# A minibinder against a cupin domain, side chain by side chain

The site on this target, an (S)-ureidoglycine aminohydrolase cupin domain-containing protein from Betaproteobacteria, posed a problem of mixed chemistry. Arginines, aspartates and asparagines lay beside strands where aromatic and charged side chains mingled. A binder had to cover nonpolar surface while finding partners for the polar groups it shielded from water.

Target sequence: MNSTTQPSLPTLTDFLGRPAPSHDNPRPDRLVKGNPDRTTWTHYSATQGDFDCGIWACEPGAWRIAFPAGKEEFFHVISGRLRITSLAGEAREFGPGDACVIPAGFEGVFEVLEPVRKHFVVIDRNAS

Starting minibinder, 74 residues: DEELERKAMELQRELQNEHVKSGGTYEEFMAMLEKMVEEAKKSGVDEELAEIVLEIAEYYDESGHPFAFKRKKR

Structure prediction before any mutation:
Amino acid sequence: MNSTTQPSLPTLTDFLGRPAPSHDNPRPDRLVKGNPDRTTWTHYSATQGDFDCGIWACEPGAWRIAFPAGKEEFFHVISGRLRITSLAGEAREFGPGDACVIPAGFEGVFEVLEPVRKHFVVIDRNAS
Amino acid sequence: DEELERKAMELQRELQNEHVKSGGTYEEFMAMLEKMVEEAKKSGVDEELAEIVLEIAEYYDESGHPFAFKRKKR
Repeated sequence: MNSTTQPSLPTLTDFLGRPAPSHDNPRPDRLVKGNPDRTTWTHYSATQGDFDCGIWACEPGAWRIAFPAGKEEFFHVISGRLRITSLAGEAREFGPGDACVIPAGFEGVFEVLEPVRKHFVVIDRNAS
Repeated sequence: DEELERKAMELQRELQNEHVKSGGTYEEFMAMLEKMVEEAKKSGVDEELAEIVLEIAEYYDESGHPFAFKRKKR
């Protein structure tokens, strides 16, 4: 019989289950097209508040985005199609299997062309 | 109170969407929420619920990814 004292170890978080979803819509003053319903399944949130990840879904529509300093996002499109247009007017489309980083300070328009689902990771270097 | 925050999120979303359908401005929406908080304080009914609704509306989420609303710690 072995009896040892071990420090507590971190465990993995997988995305096999479904956390309770949250639902929202874009701020009205930032709407560009429609008023799309958004759903977020947050699978993991660091206790420090600086790291969140999960799955996000959105119906077609468009709204203005502006990432503050210190916040960045990685996403990977599972299904659907979206387009991000920068302030300079450069548009980039993303469909299934595509990935993107939205960097801190980015401003533009986020448009959902076909109902989208994506994995996302958001960091906030200014969370404390 | 997580249940109260969940209720507030649902209510804020419903009020926002009704306001969009009516064609009002965002400034009018915010003024309506401030009045709701004032009335809740006068009546003593649902004060914290109304306050959280206003906090959510003031919360800035520009990512195109909703961060779930997080109340500031005291």

Structures and outcomes alike came from computation, with nothing measured in an assay. Each variant was made from the best design so far and compared with it, and only improvements were carried forward.

## The binder's helices and loop

The variant with Y26K and F67M was a far poorer predicted binder than the start. Binder Tyr26, on helix 2, had rested against target Arg27, Pro28 and Asp29, and binder Phe67, in the loop, against target Lys71 and Val122. The new complex could not be modelled reliably. Lysine near an arginine may have been unfavorable, but either replacement could have caused the loss.

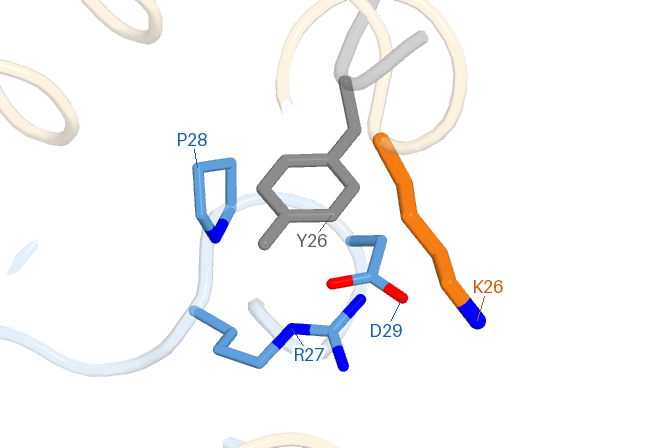
Y26K is shown beside target Arg27, Pro28 and Asp29, with the old side chain gray, the new one orange and target residues blue. In every panel, a dashed line is a polar contact in that particular model; the text goes by what most predictions agree on, which may be fewer bonds.

Together, R13K and N17D were expected to reduce affinity sharply. On helix 1, binder Arg13 had lain against target His23 and Asp24, hydrogen-bonded to Asn25 and formed a salt bridge with Asp37. Binder Asn17 had hydrogen-bonded to target Asn25 and Asn35. No dependable pose emerged. Both replacements looked conservative, but lysine lacks arginine's broad array of donors and aspartate lacks asparagine's amide donor, so either might have disrupted this network.

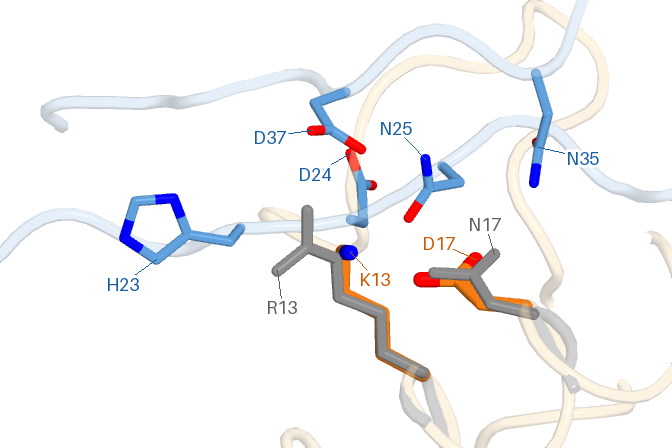
R13K and N17D are laid onto the earlier pose near target His23, Asp24, Asn25, Asn35 and Asp37.

E62Y with G64D left predicted binding about the same, and neither was kept. Binder Glu62 and Gly64 had only grazed the target. Tyr62 leaned on target Arg30 and Ala66, with a hydrogen bond between its backbone and Ala66's. Binder Asp64 touched target Phe110, bonded through its backbone to Arg38 and formed a salt bridge with Lys118, but also approached the negative Glu73. That repulsion may have offset the gains.

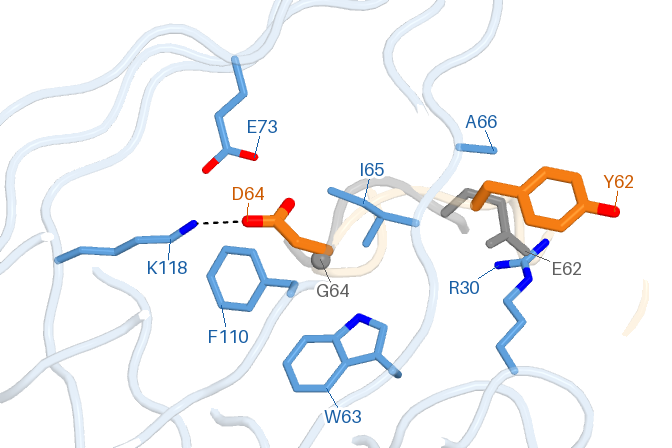
G64D and E62Y appear with target Arg30, Ala66, Glu73, Phe110 and Lys118.

Q16Y alone was predicted to diminish binding greatly. Binder Gln16 had hydrogen-bonded to the backbone of target Pro26 while resting on Pro28. With tyrosine, the binder's placement became uncertain. A large, rigid ring probably could not reproduce the fit of the slender amide.

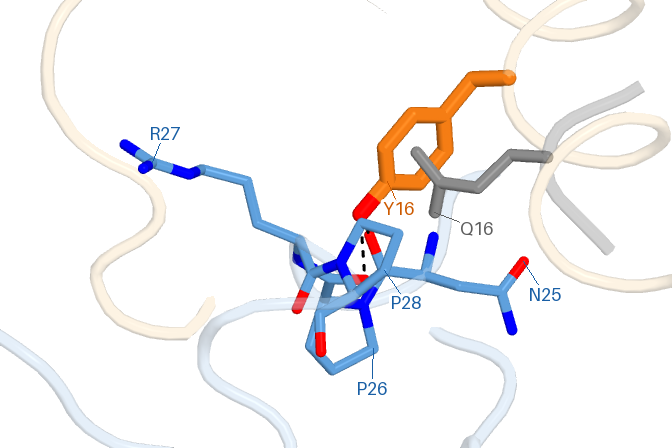
Q16Y is shown beside target Asn25, Pro26, Arg27 and Pro28.

Expected affinity was essentially unchanged by G64V with F67W, so the start remained the best design so far. Where glycine had made little contact, binder Val64 nestled among target Trp56, Trp63, Ile65, Phe67 and Phe110. Binder Trp67 traded packing against target Lys71 and Val122 for a hydrogen bond to Asp24, and binder Asp61 gained a salt bridge to target Lys71. Gains and losses may have cancelled.

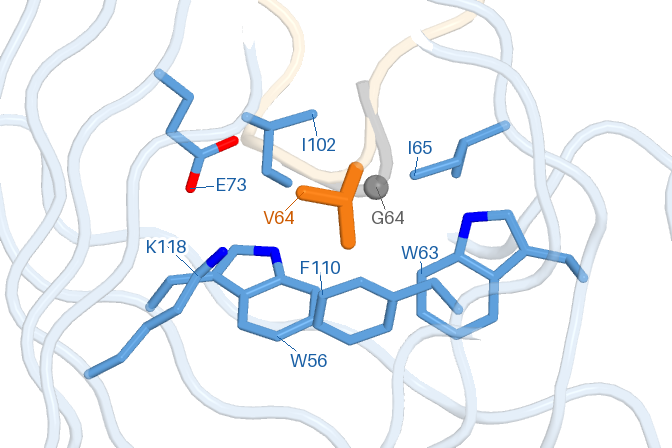
G64V appears among target residues including Trp56, Trp63, Ile65 and Phe110.

Combining Y60W and G64Y gave a poorer predicted binder. Binder Tyr60 had lain against target Arg27, while binder Gly64 had sat loosely near target Arg38, Trp63 and Ile65. Both replacements added bulk, making crowding plausible, but the pose was too uncertain to show it.

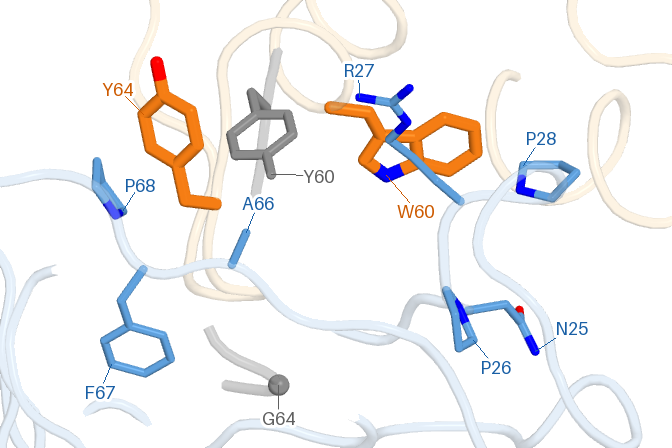
G64Y and Y60W are laid onto the earlier pose near target Asn25, Arg27, Ala66 and Phe67.

V20Q was expected to reduce affinity severely. Binder Val20, on helix 1, had met the ring of target Pro28, and the glutamine variant had no trustworthy placement. A compact hydrocarbon presumably suited that nonpolar ring better than a longer, polar side chain.

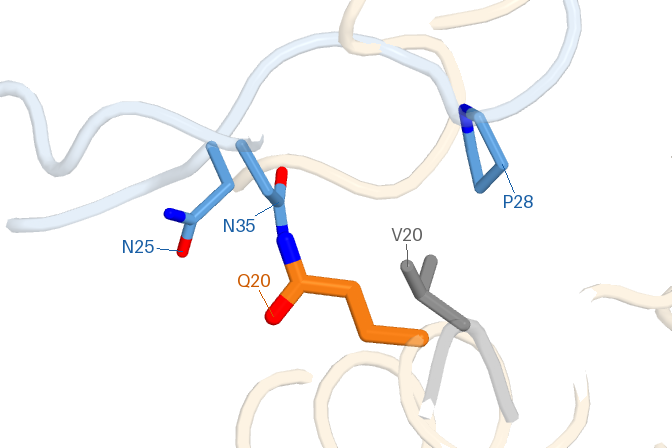
V20Q is laid onto the earlier pose beside target Asn25, Pro28 and Asn35.

With E62Q and P66K, predicted binding was greatly diminished. Binder Glu62 had contributed little contact, whereas Pro66 had fitted against target Asp24, Thr40 and Trp56. The new contacts could not be established. Losing proline's packing and backbone rigidity was a plausible cause, although no variant isolated it.

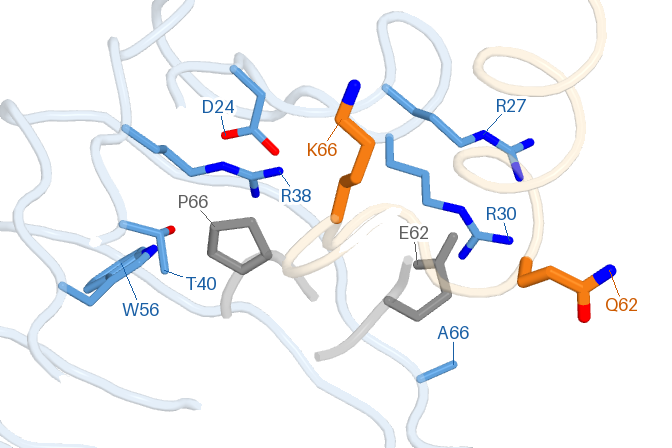
E62Q and P66K are laid onto the earlier pose near target Asp24, Arg27, Arg30, Thr40 and Trp56.

V20K produced a much poorer predicted binder. In place of binder Val20's fit against target Pro28, there was no reliable arrangement to inspect. Lysine, like glutamine, is long and polar at its tip, which supported a preference for something small and nonpolar here.

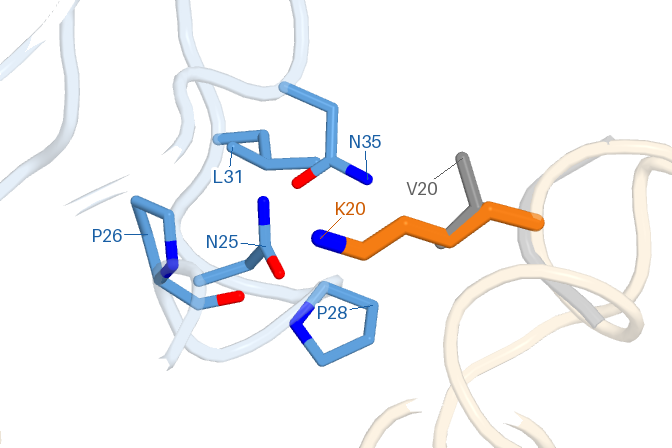
V20K is laid onto the earlier pose near target Pro28, Leu31 and Asn35.

## The loop facing the target's arginines and strands

The pair E62L and S63M was predicted to diminish binding substantially. Binder Glu62 had hovered near target Arg27 and Arg30, and binder Ser63 had touched target Phe67. The variant's pose was unresolved. Removing the acid or enlarging the serine could each have contributed.

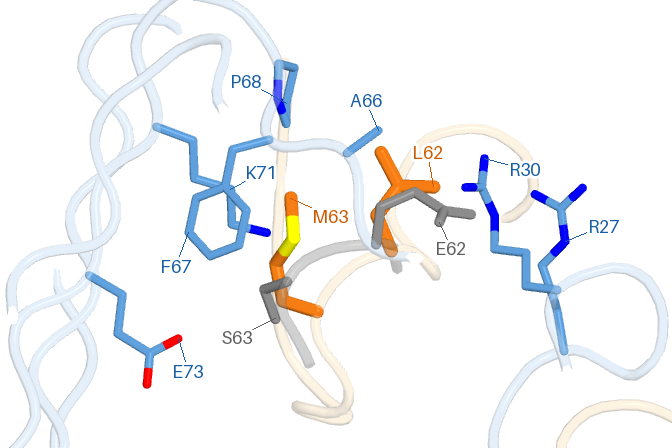
S63M and E62L appear with target Arg27, Arg30, Ala66, Phe67 and Lys71.

On its own, E62R was expected to reduce affinity by a wide margin. Binder Glu62 had only brushed target Arg27, Arg30, Ala66 and Phe67, yet reversing its charge left no convincing complex. Repulsion from the target's arginines was the likely reason, since charges interact even without close packing.

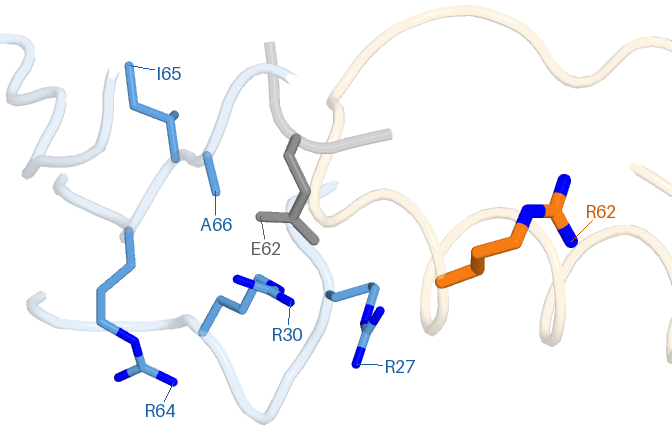
E62R is laid onto the earlier pose beside target Arg27, Arg30, Arg64 and Ala66.

Y59S with H65G was predicted to boost binding greatly, and this variant became the best design so far. Binder Tyr59, on helix 3, had scarcely reached target Lys71, and Ser59 made no lasting contact. Binder His65 had hydrogen-bonded to target Glu73 and Lys118, whereas Gly65 bonded through its backbone to target Arg38. Binder Pro66 gained packing against target Glu73 and Phe120, and binder Asp61 formed a salt bridge with target Lys71. Glycine's small size and flexibility may have let the loop settle better, though the replacements were never separated.

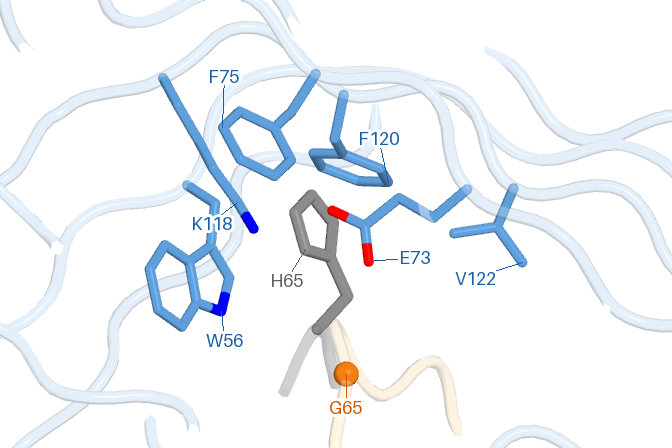
H65G is shown among target Trp56, Glu73, Lys118, Phe120 and Val122.

Adding Q16T and S63W to that design made a far poorer predicted binder. Binder Gln16 had bonded to the backbone of target Asn25 and Pro26 and touched Pro28. Binder Ser63 had shared a backbone hydrogen bond with target Ala66 and rested on Phe67. No secure placement remained. Threonine may have been too short, or tryptophan too large.

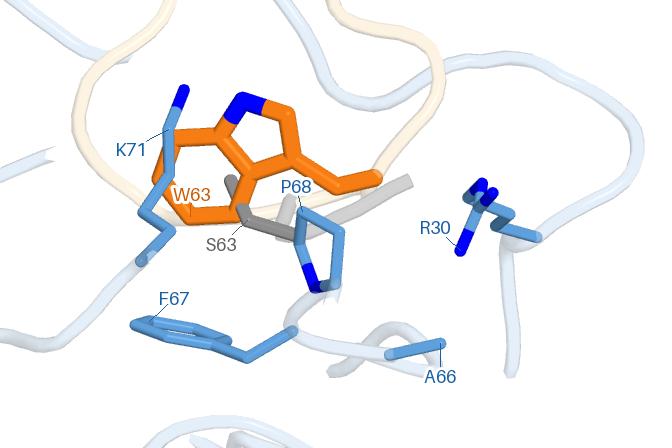
S63W appears beside target Arg30, Ala66, Phe67, Pro68 and Lys71.

E62D was expected to enhance affinity and was carried forward. In the preceding best design, binder Glu62 had used its backbone to bond with target Arg30 and Ala66. Asp62 kept the Ala66 bond, packed against both residues and formed salt bridges with target Arg27 and Arg30. The shorter side chain apparently placed the same charge more usefully. Elsewhere, binder Met9 reached target Ser22, while binder Gly65 lost its bond to target Arg38.

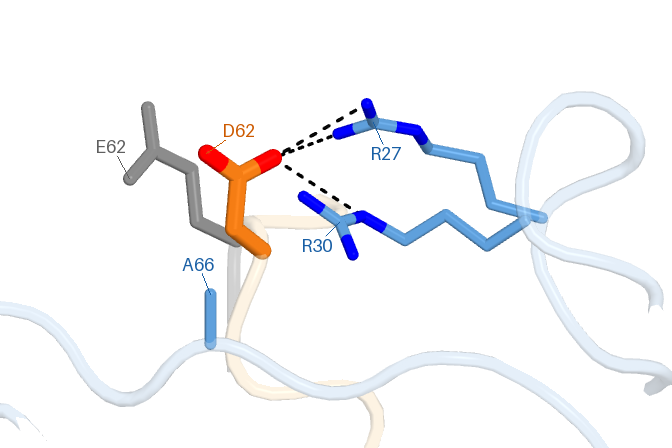
E62D is shown with target Arg27, Arg30 and Ala66.

S63N diminished predicted binding and was set aside. Binder Asn63 still touched target Phe67 and also reached Lys71, but lacked serine's backbone bond to Ala66. Nearby, binder Asp62 lost its packing on target Ala66, and binder Tyr60 exchanged a hydrogen bond with target Arg27 for one with Asn25. Even this modest enlargement seemed to shift the loop.

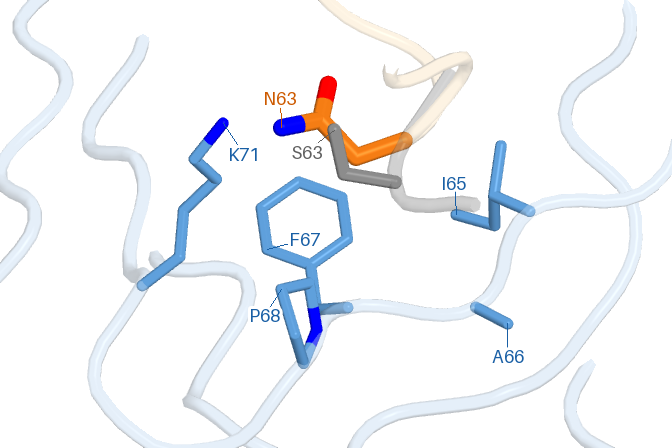
S63N appears beside target Ile65, Ala66, Phe67, Pro68 and Lys71.

D62M together with A68I gave a better predicted binder, and both were kept. Binder Met62 gave up aspartate's salt bridges but retained packing on target Arg30 and the backbone bond to Ala66. Binder Ala68 had hardly reached target Thr42 and Asp52, while Ile68 pressed against both and against Phe120. Binder Gly65 regained its bond to target Arg38, binder Pro66 reached target Val122, and binder Lys70 bonded to the backbone of target Gly49. Fuller packing on the strands may have outweighed the lost charge pairing, but neither replacement was tested alone.

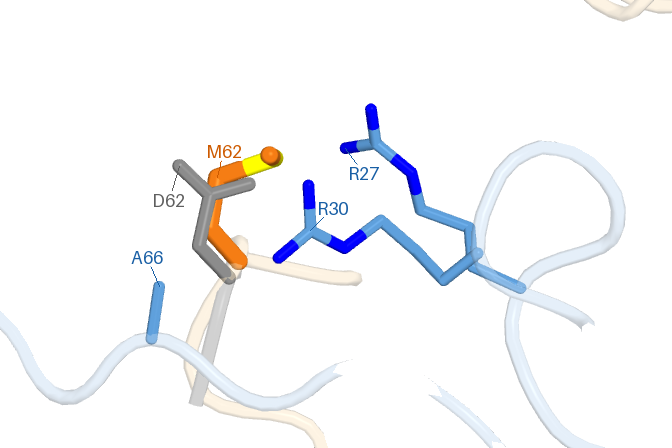
D62M is shown with target Arg27, Arg30 and Ala66.

V20K with M62W was expected to reduce affinity heavily. Binder Lys20 kept valine's contacts with target Pro28 and Leu31 and added Asn35. Binder Trp62 only skimmed target Arg30 and Ala66, losing methionine's packing and backbone bond. Binder Gly65, Pro66 and Ile68 also lost contact with target Arg38, Val122 and Thr42, respectively. The loop appeared to loosen, but V20K had already fared badly alone, so tryptophan's share of the loss was unclear.

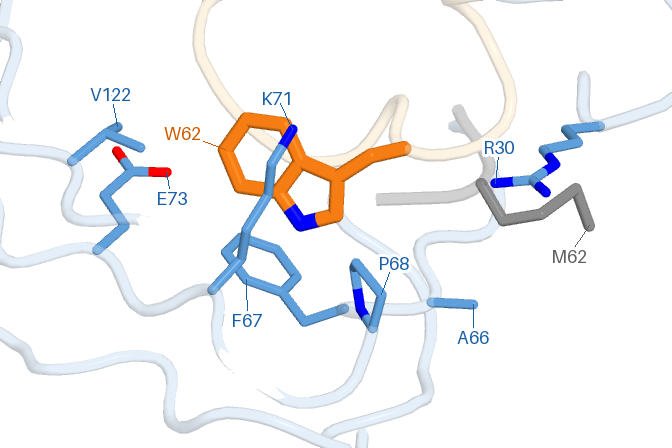
M62W appears with target residues including Arg30, Ala66, Phe67 and Lys71.

## The whole interface

The best design overall carried Y59S, E62M (by way of aspartate), H65G and A68I. It was a far better predicted binder than the start, with a confidently modelled interface.

Final sequence: DEELERKAMELQRELQNEHVKSGGTYEEFMAMLEKMVEEAKKSGVDEELAEIVLEIAESYDMSGGPFIFKRKKR

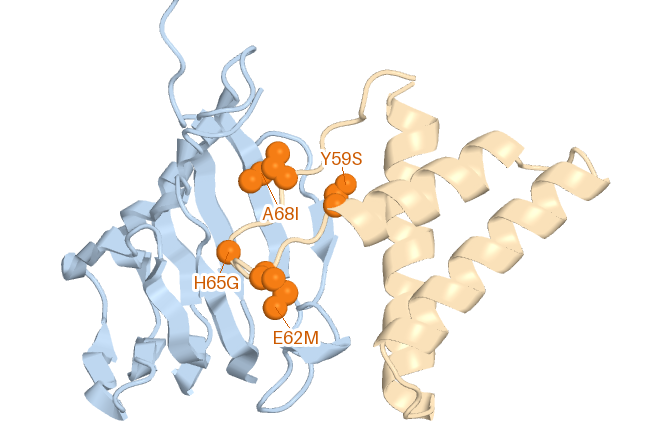
The whole final complex is shown with the target pale blue, the binder pale orange and side chains that differ from the start as orange spheres.

On the binder's helices, the predictions favored keeping Arg13, Gln16 and Asn17 as polar partners for target Asn25, Asn35, Asp37 and the Pro26 backbone. They also favored covering target Pro28 with the binder's compact, nonpolar Val20, alongside its aromatic Tyr26.

In the binder's loop, they favored a small serine at 63, glycine at 65 in company with Ser59, and nonpolar Pro66 and Ile68 against the strands around target Phe120. Binder Tyr60 lay against target Asp24 and Arg27, while binder Asp61 and Lys70 paired with target Lys71 and Asp52, respectively. Binder position 62 did well with aspartate, or with methionine when accompanied by Ile68, each preserving the backbone bond to target Ala66. Adding a side chain at binder position 64 brought no net gain in the pairs tried.

The clearest things to avoid in the binder, according to the predictions, were a bulky ring at 16, long polar side chains at 20, a positive charge at 62 beside the target's arginines, and a side chain larger than serine at 63.